# Reading an antibody interface on CutA

The surface this antibody Fv covers on CutA, a divalent-cation tolerance protein from Mycobacteriales, runs from helices bearing both charged and hydrophobic side chains, across loops with several acidic residues, to strands that expose aromatic rings.

Target sequence: MAEESLVTITITAESADWLAEFTRRLVADRLAACGNILPGVRSIYAWEDKIEDDAEALVLIHTRASSVDEIIRRASVEHPYDTPQILAVPIVEAHDGYREWVLAQTD

Starting Fv: VH: EVQLVESGAEVKKPGSSVKVSCKASGYTSDDVITHWVRQAPGQGLEWMGGIAAVSDYTYYAQKFQGRVTITADESTSTAYMELSSLRSEDTAVYYCARDNVGSIFTVYVWGQGTTVTVSS VL: QSALTQPASVSGSLGQSVTISCTGTSSKKFGFKGFSWYQQHPGKAPNLMIYESKQMSGVSNRFSGSKSGNTASLTISGLQAEDEADYYCSSREFGVARVFGGGTKLTVL

A model of the two together, with the target as the first chain:
């Protein structure tokens, strides 16, 4: 059995196009298996004493745990925000075939 | 402390290419972006492109797309910018600059500038 | 290049204060555009003075930065002759891209 756990990394950005370009590079480099991009995300948060309500996009990047540090490092450098949302969320269970596919794409 | 030292001044003919180097000293981190910024005589600063060391990903200002190539050699801590098909309006001082991920999105250190003169 | 709009020139008398504005057209979400201010004397490379509201190491507290909405401001108090220089604002754009304002020439009268 593969010992490697799976992780979903979530990233928001102003531009779905930027998320797509970033995800494309990760997949090409075999650091991620895929990314699901959700346009039309409504982000509500406090910032500098104001409640903001902004349109954003979100990507869910599916990968193996050993790729997480490198993905976070790249996202931190390349992201257009000073303080971007870049979160790694463990996948506690997965469809067996999907798990095998993710590991094969990030080998 | 980090210092950036650029290659010497160049005089070039129209239609040729120039390659400027930018060597970092006292610097070992791959968590930086090296930028290239030029300044024509009497004009403002113009960002040309950059390279993110962690991924070797390059990004170019649309104005220079197709004419500029930015590379890095980690073994020598040197970045390069090559501008092709030179024209007289490419006469400028070419700066390299680095920012630090720890200082996030701030251009932290600048090279001394490389004067490139394009004339017939 | 995305527009960062600065006045072309600003002047002030010795000992007075001046403010240089920098207005962008891009969203200021999370303050993530990170406005920076550079001072450039003739023949020299730009020198980072202010990142957002924080002076860089070795920069006099006469230089201060602030931001409101889509506009950053550089305020120089107690003007000295040596403050006469060009001043550029800068911010992040798409990916690793940077944009610079057109620059403001400060004249000390």
């Amino acid at each position: 059995m593969a010992e490697e756990s799976l992780v979903t990394i979530t990233i928001t950005a102003e531009s779905a196009d930027w998320l797509a370009e970033f995800t494309r590079r990760l997949v090409a480099d075999r650091l991620a298996a895929c990314g699901n991009i959700l346009p039309g995300v409504r982000s509500i948060y406090a910032w500098e004493d104001k409640i903001e309500d902004d349109a954003e996009a979100l990507v869910l990047i599916h990968t193996r745990a050993s790729s997480v540090d490198e993905i976070i490092r790249r996202a931190s450098v390349e992201h257009p925000y000073d303080t971007p949302q870049i979160l790694a969320v463990p996948i506690v269970e997965a469809h067996d075939g999907y798990r095998e596919w993710v590991l094969a794409q990030t080998d | 402390e980090v210092q950036l030292v650029e290659s010497g001044a160049e005089v070039k003919k129209p239609g040729s290419s120039v390659k400027v180097s930018c060597k970092a000293s006292g610097y070992t981190s791959d968590d930086v972006i090296t930028h290239w910024v030029r300044q024509a005589p009497g004009q403002g600063l113009e960002w040309m492109g950059g390279i993110a060391a962690v991924s070797d990903y390059t990004y170019y200002a649309q104005k220079f797309q197709g004419r500029v190539t930015i590379t890095a050699d980690e073994s020598t801590s040197t970045a390069y910018m090559e501008l092709s098909s030179l024209r007289s309006e490419d006469t400028a001082v070419y700066y390299c600059a680095r920012d630090n991920v720890g200082s996030i999105f701030t251009v932290y250190v600048w090279g001394q500038g490389t004067t490139v003169t394009v004339s017939s | 290049q995305s527009a960062l709009t600065q006045p072309a020139s600003v002047s002030g008398s010795l000992g007075q204060s001046v403010t240089i504005s920098c207005t962008g057209t891009s969203s200021k979400k999370f303050g993530f555009k990170g406005f920076s201010w550079y001072q450039q004397h003739p023949g020299k490379a730009p020198n980072l003075m202010i990142y957002e509201s924080k002076q860089m190491s070795g920069v006099s507290n006469r230089f201060s930065g602030s931001k409101s909405g889509n506009t950053a401001s550089l305020t120089i108090s107690g003007l000295q002759a040596e403050d006469e220089a060009d001043y550029y604002c800068s911010s992040r754009e798409f990916g690793v891209a940077r944009v610079f304002g057109g620059g403001t020439k400060l004249t000390v009268l």

Every structure and outcome here comes from computation, not from measurement. Residues are numbered sequentially along each chain, without an antibody numbering scheme. Each mutant is compared with its parent, the best design up to that point.

## Heavy-chain S55N

Q: Heavy-chain Ser55, in CDR-H2, rests against target Arg74 and hydrogen-bonds to target Glu78. What does asparagine do here?

A: Predicted binding is weaker, so serine stays. No reliable pose emerges, but the longer amide may fit poorly where a short hydroxyl reaches its partner.

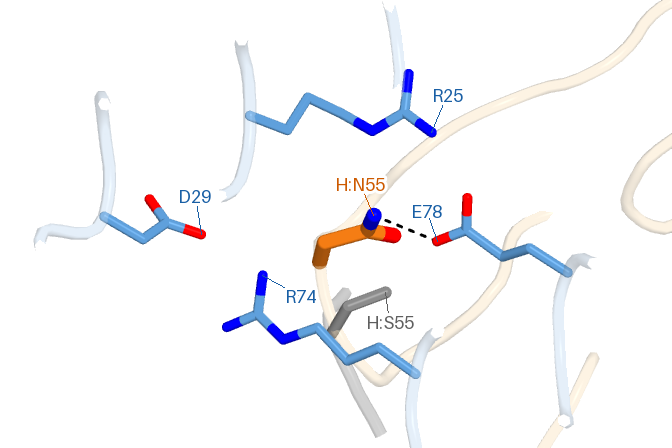
Heavy-chain S55N, with the old side chain gray, the new one orange, and target residues including Arg74 and Glu78 blue. In every panel, a dashed line is a polar contact in that particular model; the text follows the consensus of the predictions, so the two can differ.

## Heavy-chain S55R; light-chain E52R and E93D

Q: Light-chain Glu52 (CDR-L2) lies near the like-charged target Asp82, and light-chain Glu93 (CDR-L3) grazes target Pro80. What if they become arginine and aspartate, while heavy-chain Ser55, beside target Arg74, becomes arginine?

A: The combination is computed to be unfavorable and is dropped. Its placement is uncertain. Any relief of repulsion near target Asp82 might be outweighed by putting arginine beside target Arg74.

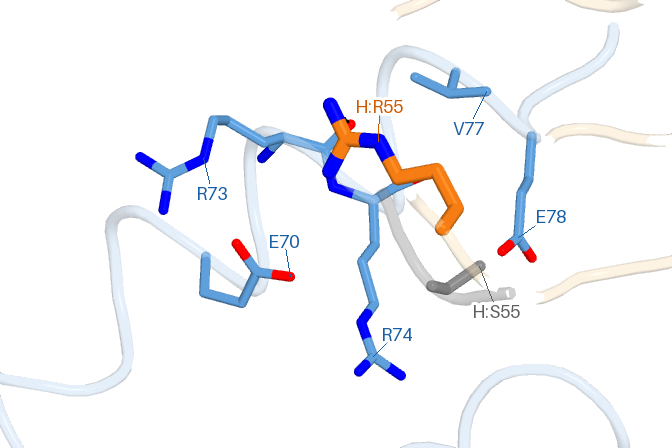
Heavy-chain S55R with target Arg73, Arg74 and Glu78.

## Light-chain F30I, Y51D and G95D

Q: On the light chain, Phe30 (CDR-L1) lies against target Tyr45 and Trp47, framework Tyr51 hydrogen-bonds to target Asp82, and Gly95 (CDR-L3) skims target Trp18 and Glu78 through Pro80. How do isoleucine and two aspartates compare?

A: They are expected to hurt, and the parent stands. The contacts cannot be modelled confidently, though both aspartates would plausibly face repulsion from nearby target carboxylates.

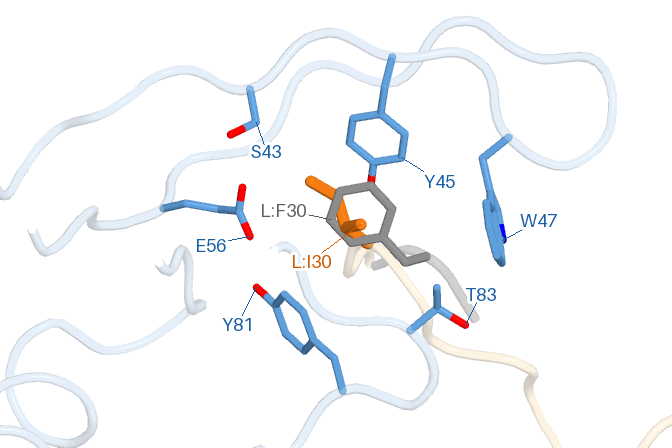
Light-chain F30I with target Tyr45, Trp47 and Tyr81.

## Light-chain R92N

Q: Light-chain Arg92, in CDR-L3, hydrogen-bonds to the backbone of target His79 and leans on target Pro80. How does asparagine fare?

A: It is predicted to impair binding, so arginine remains. There is no dependable pose, but asparagine is probably too short to make the same contacts.

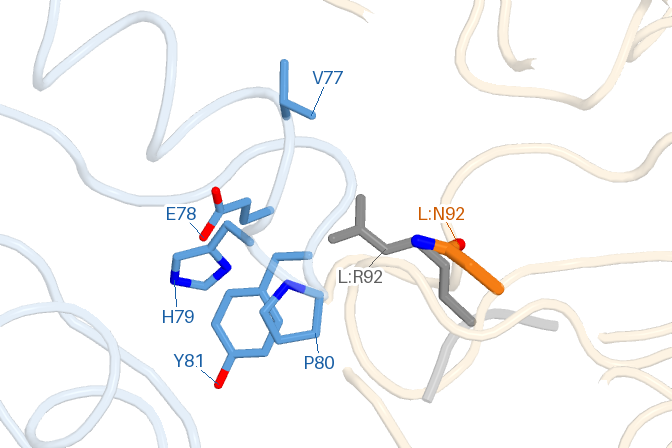
Light-chain R92N with target His79, Pro80 and Tyr81.

## Light-chain G95K

Q: Light-chain Gly95 only brushes the target around Trp18 and Glu78. What follows from giving it a long, positive side chain?

A: The replacement is predicted to be deleterious and is discarded. No clear binding mode appears. Despite the nearby negative charge, the loop may need glycine's small size or backbone freedom.

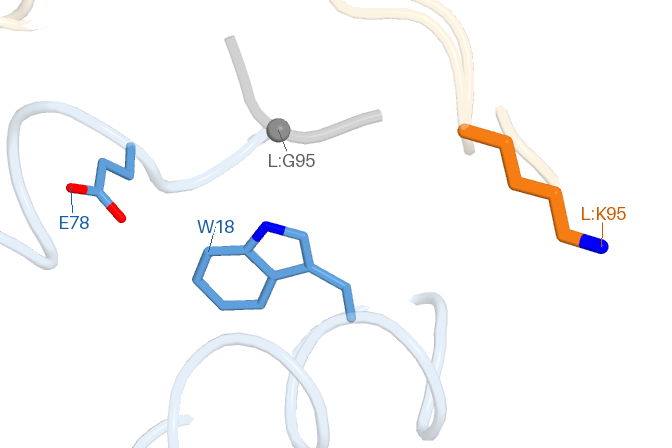
Light-chain G95K, overlaid on the parent's pose, with target Trp18 and Glu78.

## Heavy-chain D31M, V54K and F105Y

Q: On the heavy chain, Asp31 (CDR-H1) forms a salt bridge with target Arg73, Val54 (CDR-H2) nestles against target Arg73, Arg74 and Val77, and Phe105 (CDR-H3) touches target Asp82. What do methionine, lysine and tyrosine bring?

A: Predicted binding is weaker, and none is kept. The pose is unresolved. Removing an acid and adding lysine beside target arginines looks electrostatically costly, although no replacement is tested alone.

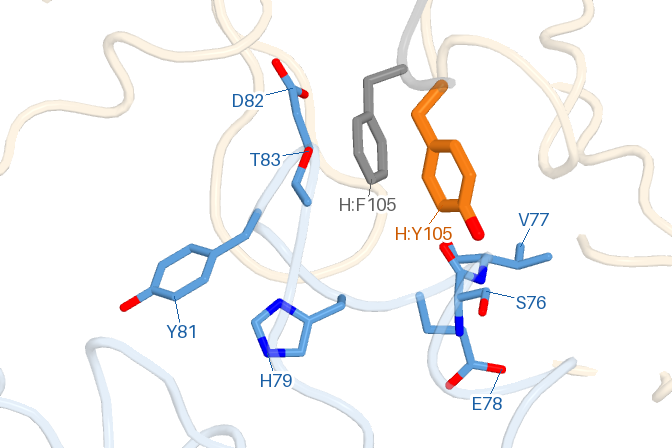
Heavy-chain F105Y, overlaid on the parent's pose, with target Tyr81 and Asp82.

## Light-chain K29P

Q: Light-chain Lys29, in CDR-L1, lies along target Tyr45 and Tyr81 and pairs with target Glu56. What happens with proline?

A: The change is predicted to be about neutral, and the parent is retained. Proline instead meets target Glu52 and Asp54, suggesting that the salt bridge is dispensable or that the new packing compensates.

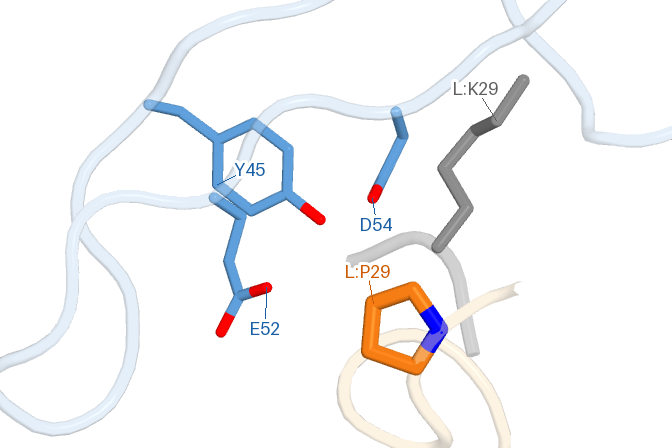
Light-chain K29P, with the parent overlaid on the new pose, near target Tyr45, Glu52 and Asp54.

## Light-chain G95L

Q: Return to light-chain Gly95, at the edge of target Trp18 and Pro80. What about hydrophobic leucine?

A: Leucine is expected to hurt, so glycine stays. The complex is again uncertain. With lysine and leucine both disfavored, bulk or backbone geometry is a likelier cause than charge.

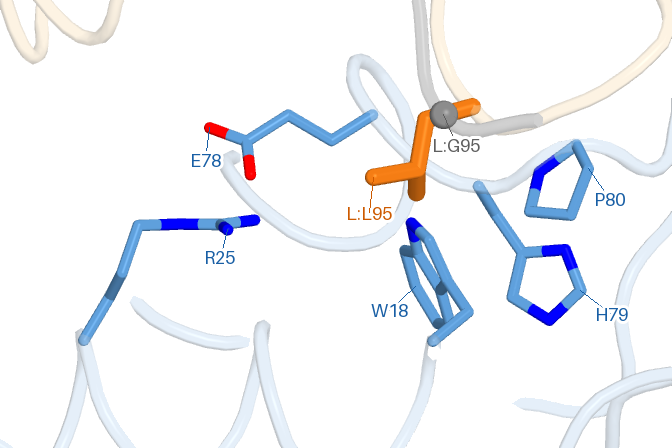
Light-chain G95L, overlaid on the parent's pose, with target Trp18, Glu78 and Pro80.

## Light-chain F32V

Q: Light-chain Phe32, in CDR-L1, contacts target Tyr81 and shares a backbone hydrogen bond with target Asp82. What does trading its ring for valine do?

A: Predicted binding is essentially unchanged, and phenylalanine is kept. Valine still reaches target Tyr81, though the hydrogen bond disappears, so a smaller hydrophobic group seems adequate.

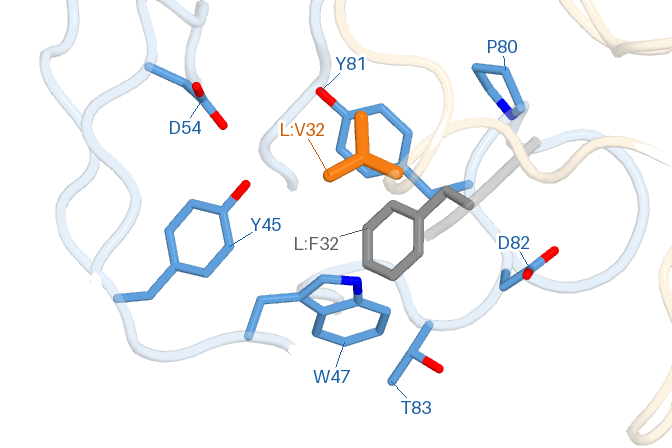
Light-chain F32V with target Tyr45, Tyr81 and Asp82.

## Light-chain V96I

Q: Light-chain Val96, in CDR-L3, sits against target Glu78. What comes of isoleucine, one methylene larger?

A: Predicted binding is far stronger, and this mutant becomes the parent. Isoleucine keeps the same partner. Elsewhere, heavy-chain Tyr57 gains contact with target Glu78, and light-chain Phe30 and Gly31 gain backbone hydrogen bonds to target Tyr45 and Asp82, respectively. Heavy-chain Phe105 leaves target Asp82. The added bulk may subtly reseat the whole Fv.

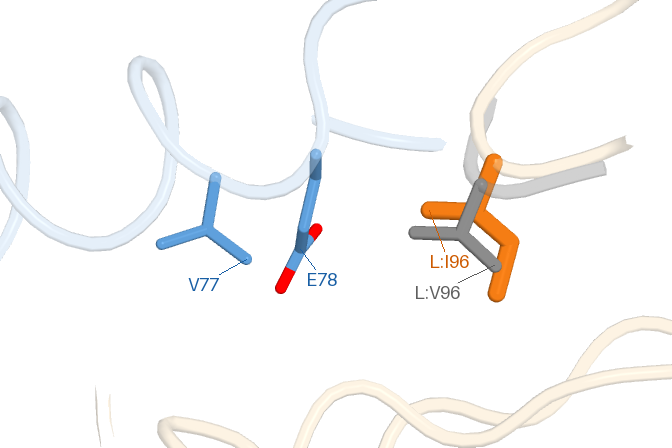
Light-chain V96I with target Val77 and Glu78.

## Heavy-chain V54I and Y108P; light-chain F30R

Q: Heavy-chain Val54 touches target Arg73, Arg74 and Val77, heavy-chain Tyr108 (CDR-H3) has no consistent target partner, and light-chain Phe30 holds target Tyr45. How do isoleucine, proline and arginine fare?

A: Together they are computed to be unfavorable and are set aside. Isoleucine preserves the helix contacts, but neither proline nor arginine engages the target steadily. Light-chain Gly31 loses its backbone hydrogen bonds to target Asp82 and Thr83, which suggests a loosened CDR-L1.

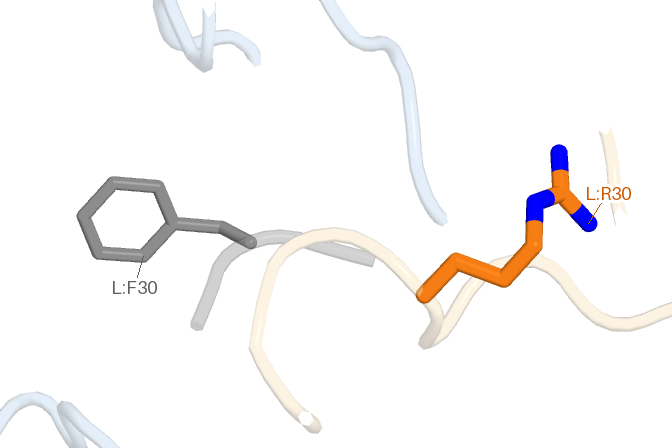
Light-chain F30R, with the parent overlaid on the new pose and no target residue near enough to draw.

## Heavy-chain V54I; light-chain F30R and G95K

Q: Take the same replacements of heavy-chain Val54, on the target helix, and light-chain Phe30, on target Tyr45. What if lysine also replaces light-chain Gly95, near target Trp18?

A: This mutant is predicted to be strongly deleterious, leaving the parent in place. It yields no trustworthy structure. The lysine, unfavorable alone earlier, may contribute.

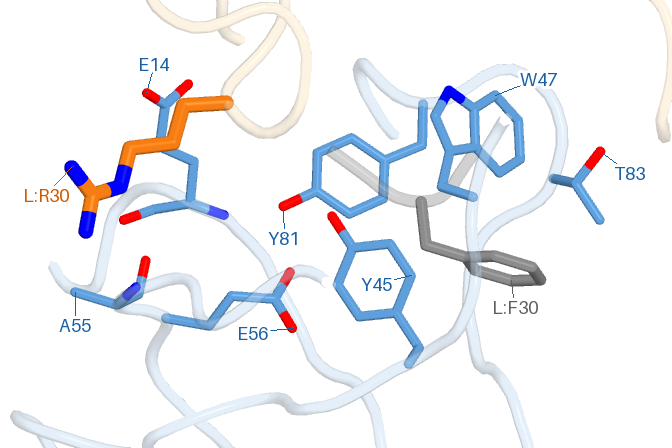
Light-chain F30R, overlaid on the parent's pose, with target Tyr45, Trp47 and Glu56.

## Heavy-chain D31L; light-chain G31V and G95K

Q: Heavy-chain Asp31 pairs with target Arg73 and touches target Val77. Light-chain Gly31 (CDR-L1) bonds to the target backbone at Asp82 and Thr83, while light-chain Gly95 skims target Trp18. What do leucine, valine and lysine do?

A: They are predicted to impair binding and are not adopted. Leucine keeps the packing without the salt bridge, valine meets target Trp47, and lysine meets target Trp18. However, light-chain positions 30 and 31 lose their backbone hydrogen bonds, and light-chain Phe94 leaves target Glu21. Filling the glycine sites may displace both loops.

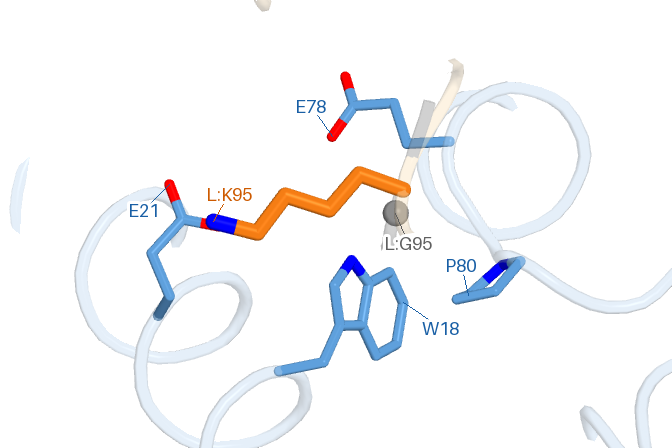
Light-chain G95K with target Trp18, Glu21, Glu78 and Pro80.

## Light-chain F30R

Q: Light-chain Phe30 engages target Tyr45 through packing and a backbone hydrogen bond. What does arginine do by itself?

A: Predicted binding is weaker, so the parent stands. Arginine still touches target Tyr45 and adds a salt bridge to target Glu56, but the hydrogen bond is gone. In this setting, the ion pair apparently does not repay the loss.

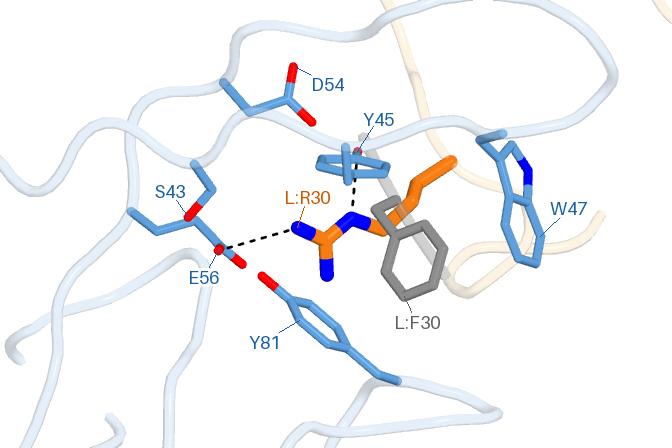
Light-chain F30R, with the parent overlaid on the new pose, near target Tyr45 and Glu56.

## Light-chain F30R, F32K and G95K

Q: Light-chain Phe30 and Phe32 rest on target Tyr45 and Tyr81, respectively, and light-chain Gly95 borders target Trp18. What if all three turn positive?

A: The result is computed to be highly unfavorable and is discarded. Arginine contacts target Thr12, Tyr45, Glu56 and Tyr81, and light-chain Lys95 reaches target Trp18. Yet light-chain Lys32 makes only glancing contact, light-chain Gly31 loses its backbone bonds, and heavy-chain Val54 leaves target Val77. One well-connected residue probably cannot offset losses across both chains.

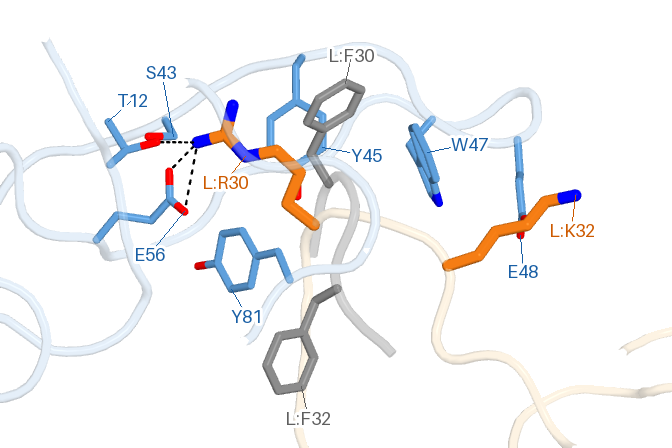
Light-chain F30R and F32K with target Thr12, Tyr45, Glu56 and Tyr81.

## Heavy-chain D30Y and I33M; light-chain F94L

Q: In CDR-H1, heavy-chain Asp30 grazes target Arg73 and heavy-chain Ile33 covers target Val77. Light-chain Phe94 (CDR-L3) lies against target Trp18 and Glu21. How do tyrosine, methionine and leucine compare?

A: They are expected to hurt greatly, and the parent is retained. With no credible pose, the cause is unclear, although reshaping two hydrophobic contacts at once could unsettle the fit.

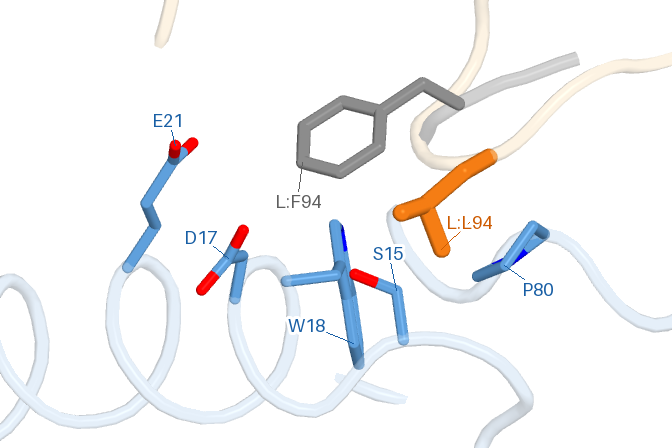
Light-chain F94L, overlaid on the parent's pose, with target Trp18, Glu21 and Pro80.

## Heavy-chain D31L; light-chain K28N and F30R

Q: Heavy-chain Asp31 contacts target Arg73 and Val77, light-chain Lys28 (CDR-L1) brushes target Tyr45 and Asp54, and light-chain Phe30 holds target Tyr45. What happens with leucine, asparagine and arginine?

A: The combination is predicted to be beneficial and becomes the parent. Leucine keeps the helix packing without the salt bridge, and asparagine has no steady partner. Arginine now forms salt bridges with target Glu14 and Asp54, while light-chain Phe32 picks up target Tyr45 and light-chain Gly31 gives up its backbone bonds.

Because F30R alone is unfavorable, context seems to matter. Removing the nearby lysine may let CDR-L1 settle differently, but no single replacement can be credited.

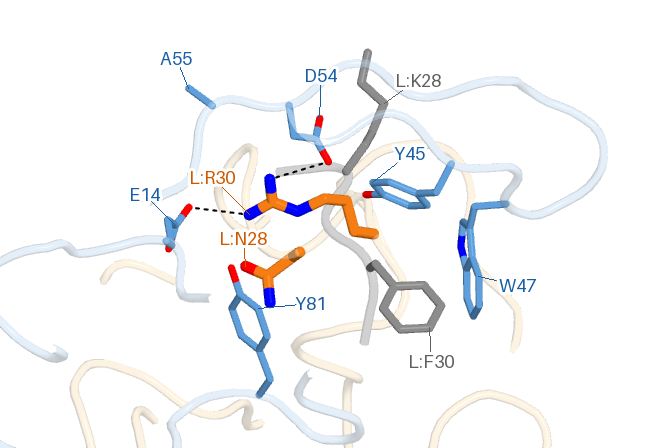
Light-chain F30R and K28N, with the parent overlaid on the new pose, near target Glu14, Tyr45 and Asp54.

## Heavy-chain Y57T

Q: Heavy-chain Tyr57, in CDR-H2, spans target Arg25 and Glu78. What does threonine do there?

A: It is predicted to impair binding, so tyrosine stays. Threonine touches and hydrogen-bonds to target Arg25 but misses target Glu78. Heavy-chain Tyr59 gains a hydrogen bond to target Trp18 and heavy-chain Phe105 regains target Asp82, apparently without making up for the ring's reach.

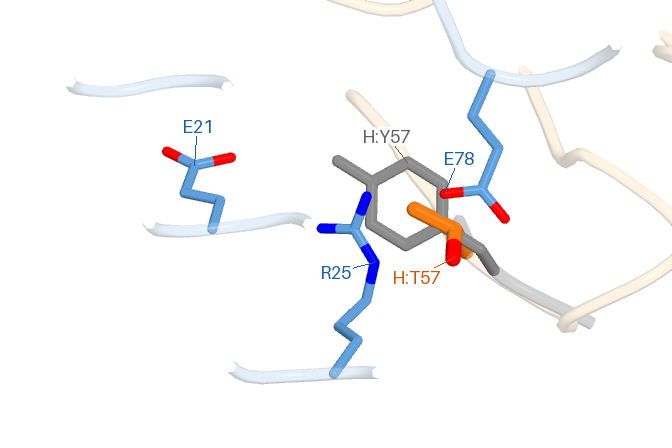
Heavy-chain Y57T with target Glu21, Arg25 and Glu78.

## What CutA asks of a binder

The best design carries heavy-chain D31L and light-chain K28N, F30R and V96I. Its interface is modelled with confidence, and its predicted binding is far stronger than that of the starting Fv.

Final Fv: VH: EVQLVESGAEVKKPGSSVKVSCKASGYTSDLVITHWVRQAPGQGLEWMGGIAAVSDYTYYAQKFQGRVTITADESTSTAYMELSSLRSEDTAVYYCARDNVGSIFTVYVWGQGTTVTVSS VL: QSALTQPASVSGSLGQSVTISCTGTSSNKRGFKGFSWYQQHPGKAPNLMIYESKQMSGVSNRFSGSKSGNTASLTISGLQAEDEADYYCSSREFGIARVFGGGTKLTVL

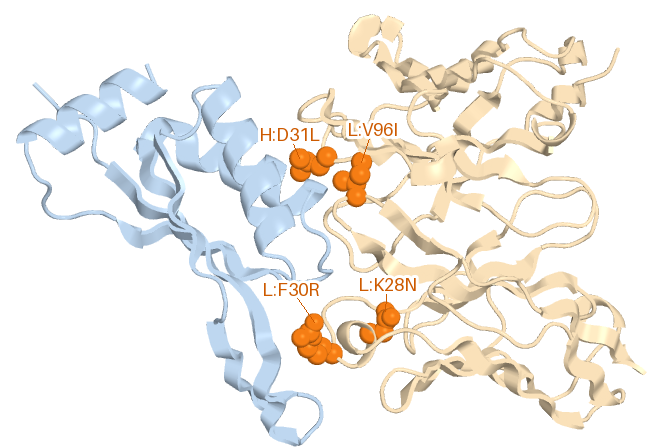
The whole final complex, with the target pale blue, the binder pale orange, and side chains that differ from the start as orange spheres.

Along the target helices, the predictions favor hydrophobic cover. Heavy-chain Leu31, Ile33, Val54 and Val101 surround target Val77, and light-chain Phe94 lies on target Trp18. Around target Glu78, single replacements support a small hydroxyl at heavy-chain 55, an aromatic ring at heavy-chain 57 and, most strikingly, isoleucine at light-chain 96.

Over the acidic loops and strands, they favor well-placed positive charges and hydrogen-bond donors. Light-chain Arg92 reaches target His79 and Asp82, light-chain Tyr51 bonds to target Asp82, and light-chain Lys33 pairs with target Glu14. Light-chain Arg30 bridges target Glu14 and Asp54, but is favored only alongside light-chain K28N and heavy-chain D31L. A hydrophobic side chain at light-chain 32 appears to suit target Tyr81.

The predictions argue against bulk at light-chain Gly95 or heavy-chain Ser55, and against shortening light-chain Arg92 or heavy-chain Tyr57. Less directly, they discourage positive charge beside target Arg73 and Arg74, and extra acids near target Glu78 and Asp82.